# Worked Problems at an Oxidoreductase Surface

The target is an SDR family NAD(P)-dependent oxidoreductase from Limosilactobacillus mucosae, possibly one domain of it. The binder is an 84-residue miniprotein.

Target sequence: MAKDLENKTAIVTAASRGIGLAIAEKFVAEGAIVYMAVRDSEKNRQLTEQLHDQNENYRCVFYDAFDFTTYAPMIQQVVDEVGHLDILVNNCWHNGR

Starting binder sequence: MELRPLAIRVKGNKVVFPKPTGGDEVLFGSYDVKTKELEQKEASFEEIKIYKADSDEEALKKIAEKAKELFPDAKDLEIEVIVN

Co-folded model of the target and the binder:
């Protein structure tokens, strides 16, 4: 597969495990800068730092999935740091979780 | 029904994002990166016509269509369902 996302910047929400993490890994492999949007915790900081050490295109931004108002500063931080946001992956939760 | 990630291509200054609430409604955000204003609207599953969807993918497409209706000034909004 070609590097279809060269020069693209994405945010992937709920990216610390499962489908969100898999999408982040695939996007970085395709050439994107990916901001893994995760809760601020020691475990998540360690995970994103480890990934960043492997490939600097792994980035980290913090948000609270239960606080809608945290999405604005999350988006703005990415735009401030890179200059643009091209893709937002909204990793929706199952009803009843 | 399993939910799938929804990829939203950002064009222009507005980032539009749906967020299910865990109930029978969806919150829709629109954040303008130039004015730094966050708009919030909501729609019920009935208003979105979720109950008429035959699959999770169709349900997500209905959510995407509702987002375009709620924020018509977000021109060229492109929303894709990511296949697992």
């Amino acid at each position: 597969m070609a590097k279809d996302l060269e020069n693209k910047t994405a945010i992937v929400t709920a990216a610390s495990r499962g489908i969100g993490l898999a999408i982040a890994e695939k996007f970085v492999a395709e050439g994107a800068i990916v901001y893994m949007a995760v809760r601020d915790s020691e475990k998540n900081r360690q995970l994103t730092e480890q990934l960043h050490d492997q490939n600097e295109n792994y980035r980290c931004v913090f948000y609270d999935a239960f606080d809608f108002t945290t999405y604005a500063p999350m988006i703005q931080q990415v735009v401030d740091e890179v200059g643009h946001l091209d893709i937002l992956v909204n990793n929706c939760w199952h009803n009843g979780r | 029904m399993e939910l799938r990630p929804l990829a939203i291509r950002v064009k222009g200054n507005k980032v539009v994002f749906p967020k299910p609430t865990g109930g029978d409604e969806v919150l829709f955000g629109s954040y303008d990166v130039k004015t730094k204003e966050l708009e919030q609207k909501e729609a019920s599953f009935e208003e979105i016509k979720i109950y008429k969807a035959d699959s999770d993918e169709e349900a997500l497409k209905k959510i995407a269509e509702k987002a375009k209706e709620l924020f018509p000034d977000a021109k060229d909004l492109e929303i894709e369902v990511i296949v697992n």

All structures and binding outcomes here come from computation; none has been measured.

The target site has three parts. Strand residues Ile87 to Asn90 offer a backbone edge. Beside it lies a largely nonpolar helical face that includes Phe68, Tyr71, Ala72, Ile75 and Val79. Beyond the strand, a loop runs from Asn91 to Arg97, with Trp93 prominent. In the starting model, binder Leu6 and Ile8 pair with the strand edge through their backbones, Phe17 covers the helical face, and Leu3 reaches Trp93.

Each mutant below is compared with the reference, meaning the best design so far. A mutant predicted to be better becomes the new reference, and its swaps are carried forward.

## The strand edge and the helical face

Suppose someone swapped in Val10 to Ala. Binder Val10 packs on target Leu85 and Asp86 and pairs with Asp86 backbone to backbone. Would that be an upgrade for binding?

Prediction: No, a downgrade. Ala10 keeps the backbone bond but loses the side-chain packing, although binder Arg9 now packs on Ile87. The smaller side chain probably leaves Leu85 less well covered. The reference stays as it was.

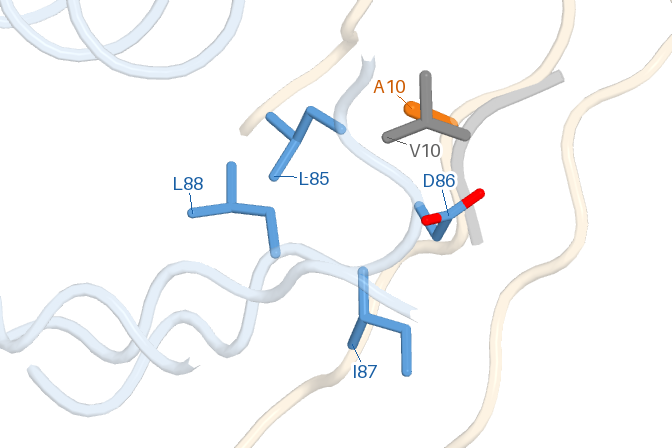
Val10 to Ala near target Leu85, Asp86, Ile87 and Leu88, with the old side chain gray, the new one orange and the target's residues blue. Throughout, dashed lines are the polar contacts of just the one model drawn; a bond that most other predictions lack is treated as absent in the text.

Would Leu38 to Trp likely compromise the hold of the binder on the target? Leu38 sits on a binder strand and packs on target Phe68.

Prediction: Unlikely; the hold probably stays about the same. Trp38 still packs on Phe68, and the extra aromatic bulk brings no new contact. The reference is unchanged.

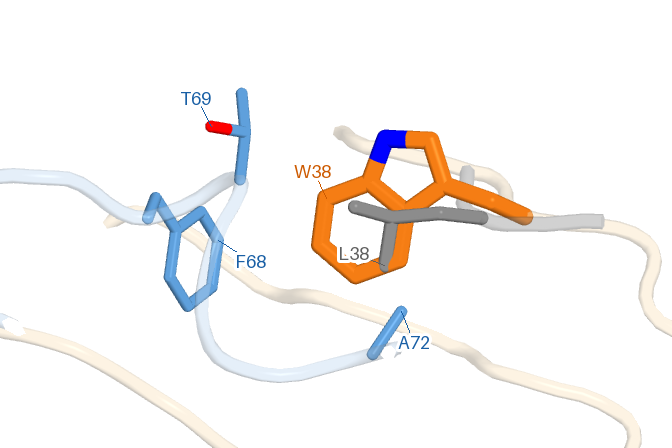
Leu38 to Trp near target Phe68, Thr69 and Ala72.

## The first loop and its surroundings

Does the binder bind the target better with Leu3 to Glu, Arg4 to Tyr, Gly22 to Asp and Asp56 to Lys together? Only Leu3 has steady target contacts, with Trp93 and His94.

Prediction: Yes, better. Glu3 now packs on Ile19, Tyr4 pairs with Trp93 backbone to backbone, and Lys56 packs on Trp93. Asp22 comes only marginally near Arg97, where opposite charges may help. Elsewhere, Lys19 loses Tyr71 and Leu38 loses Phe68. The swaps arrive together, so none can be credited alone. All four enter the reference.

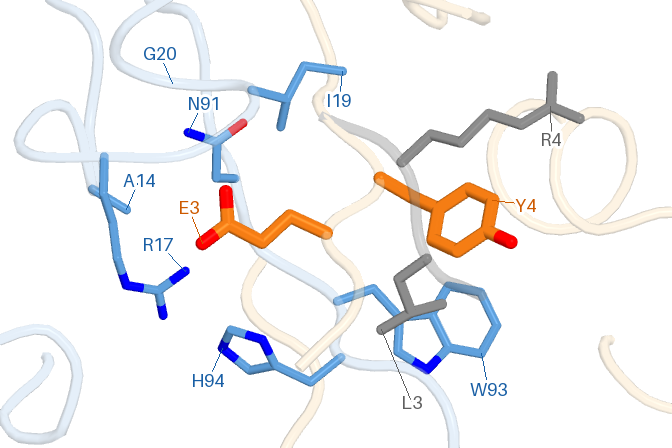
Leu3 to Glu and Arg4 to Tyr near target residues including Ile19, Asn91, Trp93 and His94, with the old binder laid onto the new pose.

In what direction, if any, would Glu3 to Lys, Pro5 to Glu, Leu27 to Phe and Ile50 to Leu move binding to the target? In the reference, Glu3 packs on Ile19, Pro5 on Ile19, Ile23 and Asn91, Leu27 on Phe68, and Ile50 on Trp93.

Prediction: Downward, by a large margin. The modelled pose is too uncertain for new contacts to be read. A charged Glu5 may suit Ile19 and Ile23 poorly, but the blame cannot be divided among the four. The reference stands.

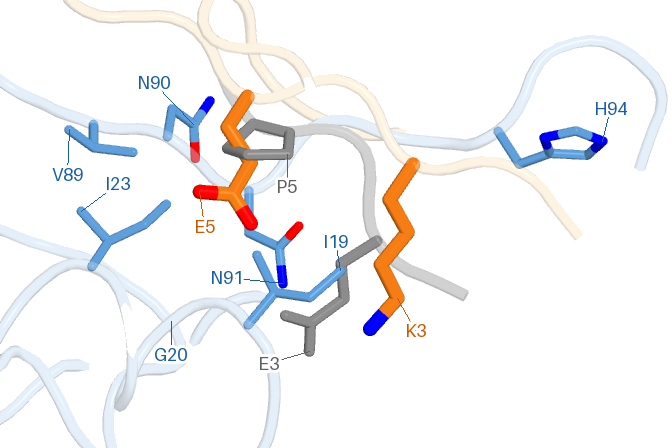
Pro5 to Glu and Glu3 to Lys near target residues including Ile19, Ile23, Asn91 and His94.

I'm worried Gln40 to Glu might wreck binding. Should I be? Gln40 lies on the same strand as Leu38 and packs on target Phe68.

Prediction: Yes, binding is predicted to worsen. Glu40 keeps the Phe68 contact, so the contacts alone do not explain the drop. A negative charge beside a nonpolar ring is probably less welcome than a neutral amide. The reference does not change.

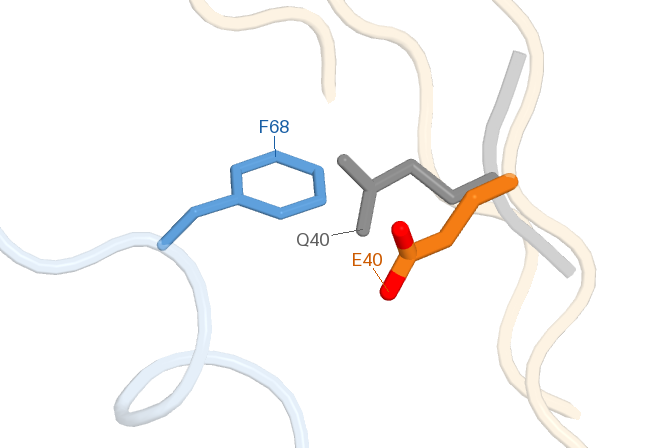
Gln40 to Glu near target Phe68.

## Facing Cys92, Trp93 and Phe68

Suppose someone swapped in Pro20 to Ile. Pro20 packs on target Cys92 and Trp93. Would that be an upgrade for binding?

Prediction: Yes, an upgrade. Ile20 keeps both contacts and adds a backbone-to-backbone bond with Cys92. Proline is limited in backbone hydrogen bonding, so removing it may make this possible. Nearby, Pro5 gains Val89, Pro18 gains Cys92, and the Lys19 side chain bonds to the backbone of Asn91, while Ile63 loses Trp93. Ile20 joins the reference.

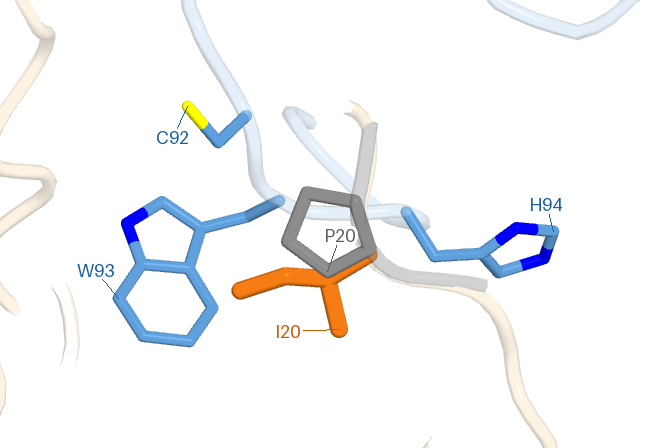
Pro20 to Ile near target Cys92, Trp93 and His94.

Would Glu2 to Lys likely compromise the hold of the binder on the target? Glu2, near the start of the chain, has no steady target contact.

Prediction: Unlikely; the hold would probably tighten. Lys2 has no steady target contact either, so the contacts leave the gain unexplained. Lys2 is carried forward.

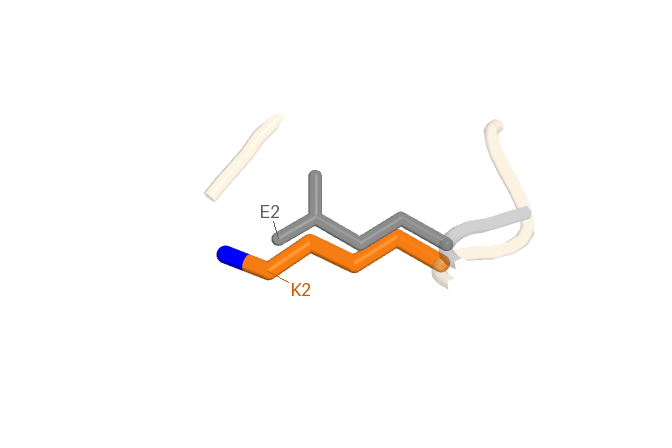
Glu2 to Lys, with no target residue close enough to be drawn.

Does the binder bind the target better with Leu27 to Ile? Leu27 packs on target Phe68 from the third strand.

Prediction: No, far worse. Ile27 still packs on Phe68, but Lys19 loses Cys92 and its side-chain bond to the backbone of Trp93, and Lys36 loses Gln76. Both residues are similarly nonpolar, so side-chain shape probably matters here. Leu27 stays in the reference.

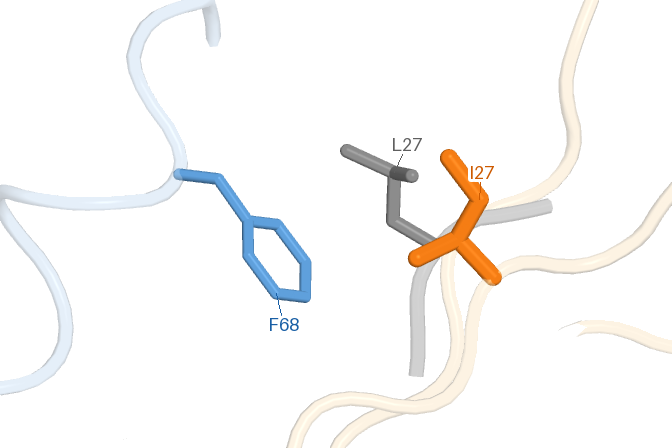
Leu27 to Ile near target Phe68.

In what direction, if any, would Lys19 to Trp move binding to the target? The Lys19 side chain bonds to the backbones of Ala65, Asn91 and Trp93, and packs on Phe68 and Cys92.

Prediction: Upward. Trp19 keeps only the Ala65 bond, but packs on Phe66, Asp67, Phe68, Tyr71 and His94. Elsewhere, the backbone of Gly23 now bonds to Arg97. A broad aromatic side chain probably suits this ring-rich patch better than a slim charged one. Trp19 enters the reference.

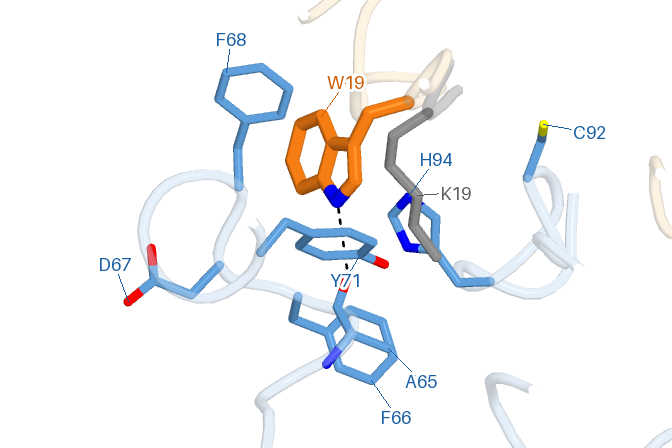
Lys19 to Trp near target residues including Ala65, Phe66, Phe68, Tyr71 and His94.

## The loop facing Asn95 and Arg97

I'm worried Asp22 to Glu might wreck binding. Should I be? Asp22 now hydrogen-bonds to target Asn95.

Prediction: Yes, binding is predicted to worsen greatly. Glu22 loses Asn95 and is left at the fringe of Arg97, though Leu38 regains Phe68. The charge is unchanged, so the extra length is the likelier problem. Asp22 remains in the reference.

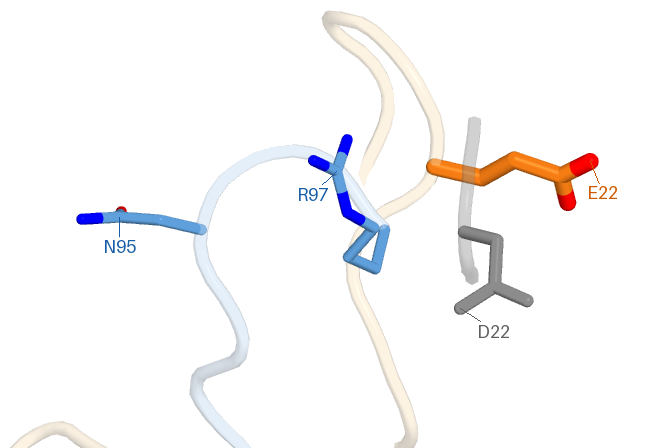
Asp22 to Glu near target Asn95 and Arg97.

Suppose someone swapped in Ile20 to Val, Glu25 to Lys, Gln40 to Lys and Ala67 to Pro. Ile20 packs on Cys92 and Trp93, and its backbone bonds to His94; Gln40 packs on Phe68; Glu25 and Ala67 have no steady target contact. Would that be an upgrade for binding?

Prediction: No, a severe downgrade. The pose shifts. Val20 packs only on His94, while Lys40 keeps Phe68. Pro18 gains Asn90 and Trp93, and Thr21 gains Trp93, but Pro5 loses Val89, Arg9 loses Ile87 and Trp19 loses Phe66. Proline often disturbs a helix, so Pro67 may contribute, though nothing isolates it. The reference holds.

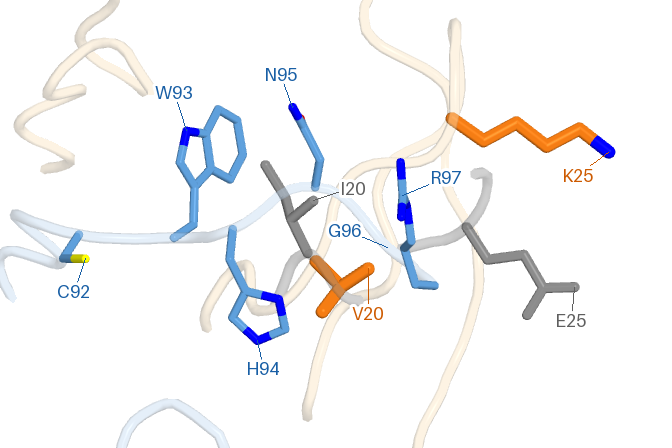
Ile20 to Val and Glu25 to Lys near target residues including Cys92, Trp93, His94 and Arg97.

Would Asp22 to Gly, Glu46 to Asp, Lys56 to Asp and Glu80 to Pro likely compromise the hold of the binder on the target? Asp22 bonds to Asn95. Lys56 packs on Trp93, and its side chain bonds to the backbone of Arg97. The other two have no steady contact.

Prediction: Yes, compromising it severely. None of the four new residues has a steady target contact, and Glu3 loses Ile19, Pro5 loses Val89 and Arg9 loses Ile87. Losing the polar links of Asp22 and Lys56 probably hurts, but their shares cannot be separated. The reference is kept.

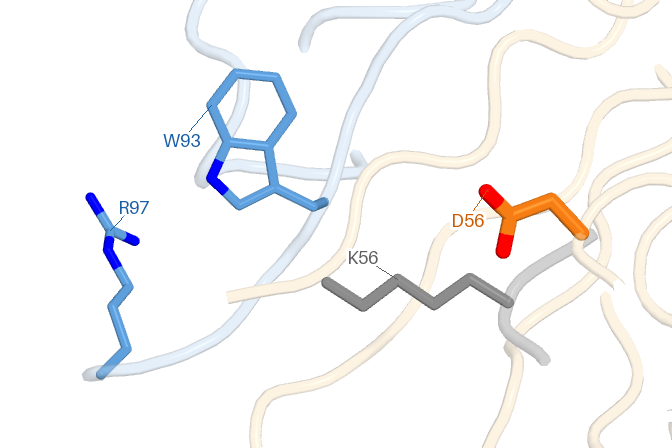
Lys56 to Asp near target Trp93 and Arg97.

## The second strand and the far loops

Does the binder bind the target better with Val16 to Pro? Val16 sits on the second strand, only just within reach of target Leu88.

Prediction: No, far worse. Pro16 is equally marginal at Leu88. Pro5 gains Ile23 but loses Val89, while Glu3 loses Ile19 and Arg9 loses Ile87. Proline fits poorly within most strands, so the harm probably comes through the binder's own shape. Val16 stays.

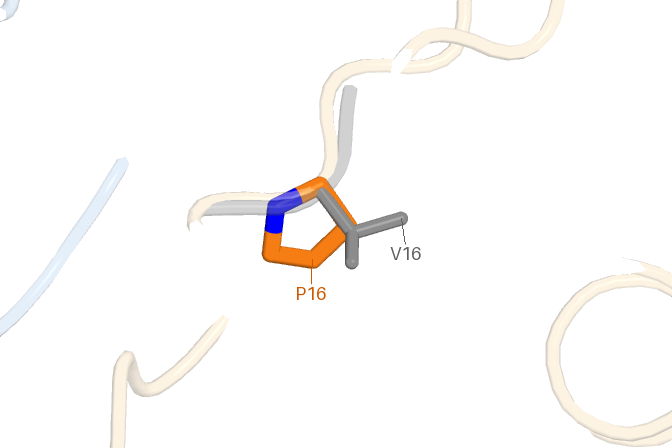
Val16 to Pro, with no target residue close enough to be drawn.

In what direction, if any, would Ala7 to Met, Val15 to Glu, Phe17 to Leu and Phe45 to Tyr move binding to the target? Ala7 lies at the margin of Leu88 and Val89. Val15 packs on Ile75, Leu85 and Leu88; Phe17 on Phe68, Tyr71, Ile75 and Leu88; Phe45 on Arg97.

Prediction: Downward, and far. No dependable pose emerges, so the new contacts stay unknown. A charged Glu15 among nonpolar target residues is a plausible cause, but not an isolated one. The reference remains.

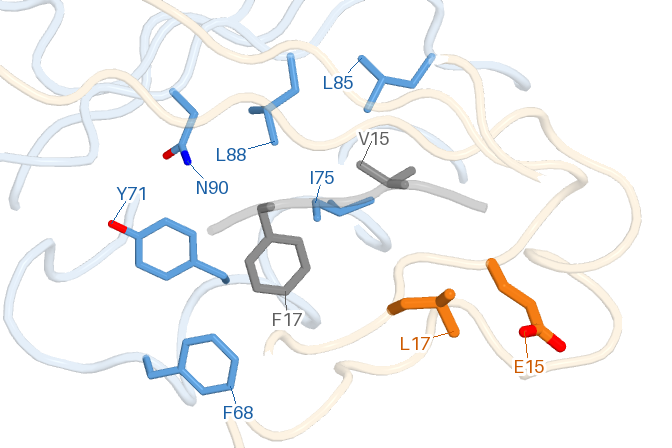
Phe17 to Leu and Val15 to Glu near target residues including Phe68, Tyr71, Ile75 and Leu88, with the mutant laid onto the earlier design's pose.

I'm worried Ile20 to Phe, Asp22 to Met, Gly29 to Ala and Ile82 to Thr might wreck binding. Should I be? Ile20 holds Cys92, Trp93 and His94, Asp22 bonds to Asn95, Ile82 packs on Ile23, and Gly29 is marginal at Phe68.

Prediction: Yes, binding is predicted to fall sharply. Phe20 moves to Phe66, Met22 reaches only the fringe of Gly96, and Thr82 touches nothing steadily. Ala29 does pack on Phe68. Elsewhere, Met1 gains Trp93, Pro5 trades Val89 for Ile23, Leu38 gains Phe68, Phe17 loses Phe68, and Trp19 loses its Ala65 bond. Nonpolar Met22 cannot replace Asp22's polar link, which may be part of the cost. The reference stays put.

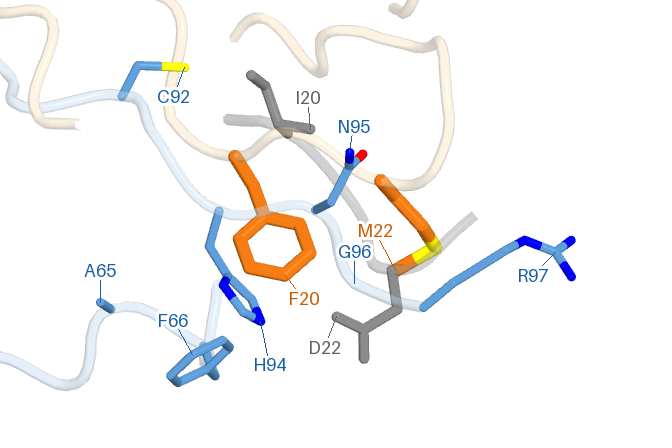
Ile20 to Phe and Asp22 to Met near target residues including Phe66, Cys92, His94, Asn95 and Arg97.

Suppose someone swapped in Phe45 to Lys. Phe45 packs on target Arg97 from a loop. Would that be an upgrade for binding?

Prediction: No, a steep downgrade. Lys45 has no steady target contact, probably because two positive charges repel. Ile8 gains Leu88 and Leu38 gains Phe68, but Pro5 loses Val89, Arg9 loses Ile87 and Trp19 loses Asp67. Phe45 is retained.

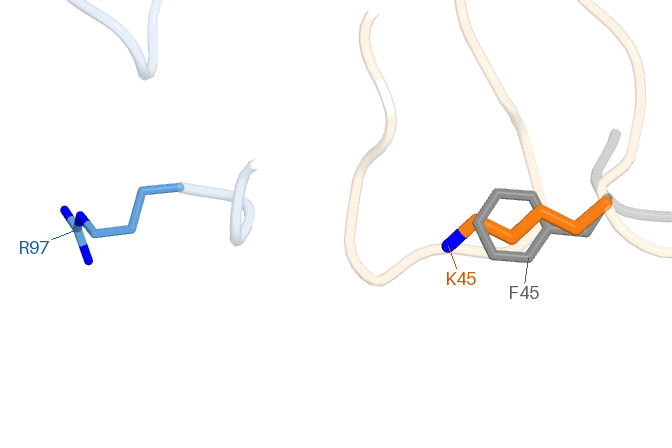
Phe45 to Lys near target Arg97.

## The edge near Asp86 and Ile87

Would Arg9 to Lys likely compromise the hold of the binder on the target? Arg9 packs on target Ile87 from the first strand.

Prediction: Unlikely; the hold probably stays about the same. Lys9 gives up Ile87 and sits at the margin of Asp86. It keeps the positive charge, which may be enough here. The reference keeps Arg9.

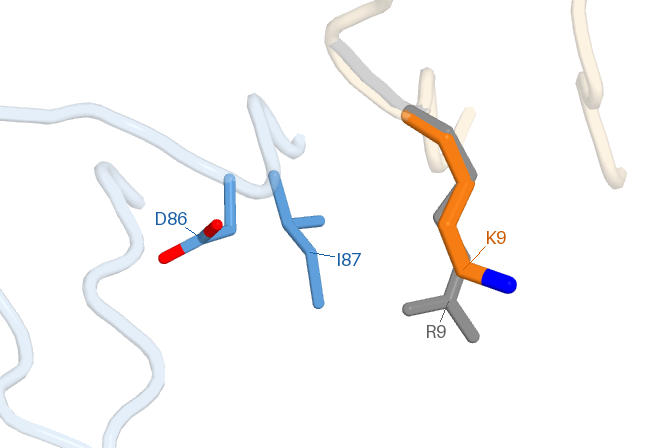
Arg9 to Lys near target Asp86 and Ile87.

Does the binder bind the target better with Arg9 to Gly, Pro18 to Ile, Gly23 to Asn and Phe45 to Gln? Arg9 packs on Ile87, Phe45 packs on Arg97, and the backbones of Pro18 and Gly23 bond to Asn90 and Arg97.

Prediction: No, far worse. The model settles on no reliable pose, so neither the new contacts nor the share of each swap can be read. The reference stands.

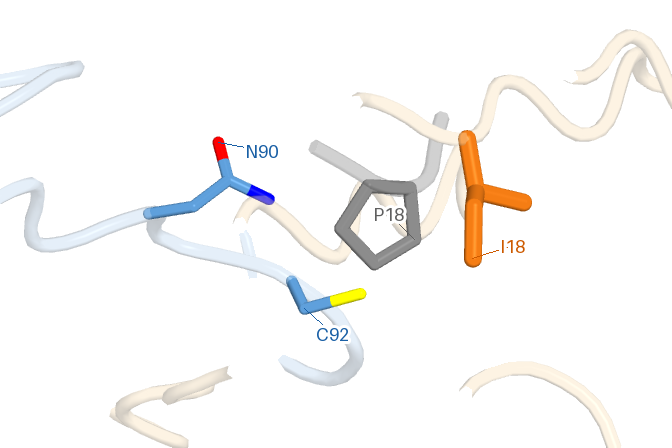
Pro18 to Ile near target Asn90 and Cys92.

## The finished interface

The best design is therefore the reference carrying Glu2 to Lys, Leu3 to Glu, Arg4 to Tyr, Lys19 to Trp, Pro20 to Ile, Gly22 to Asp and Asp56 to Lys. It is predicted to bind far better than the start, and its modelled interface is confident.

Final binder sequence: MKEYPLAIRVKGNKVVFPWITDGDEVLFGSYDVKTKELEQKEASFEEIKIYKADSKEEALKKIAEKAKELFPDAKDLEIEVIVN

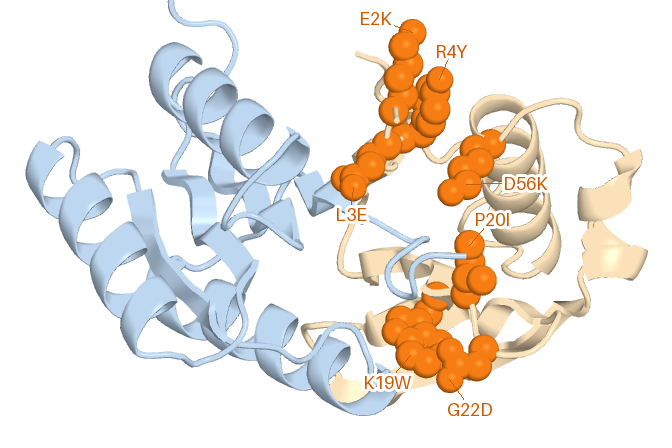
The whole final complex, with the target pale blue, the binder pale orange, and the side chains that differ from the start shown as orange spheres.

## What this target wants from a binder

The predictions favor a backbone match along the target's Leu88 and Asn90, made by binder Leu6 and Ile8. Beside it, nonpolar side chains suit the helical face: Val10, Val15 and Phe17 cover it and its border, and trimming Val10 to Ala costs predicted affinity. At Phe68, Leu27 is preferred over Ile, Gln40 over Glu, and position 38 accepts Leu or Trp.

Position 19 favors a broad aromatic, and position 20 favors Ile over Pro. Near the loop's end, Asp22 suits Asn95; Glu fails there alone, while Gly and Met appear only in poor combinations. Asp24 forms a salt bridge with Arg97, Lys56 bonds to that residue's backbone and packs on Trp93, and Phe45 covers Arg97.

The predictions advise against Lys at position 45 and Pro at position 16. They also give reason for caution about a charge at position 15 and Pro at position 67, though those were tried only in company. Arg9 can become Lys at little predicted cost. The benefit of Lys2 remains unexplained, a reminder that contacts do not tell everything.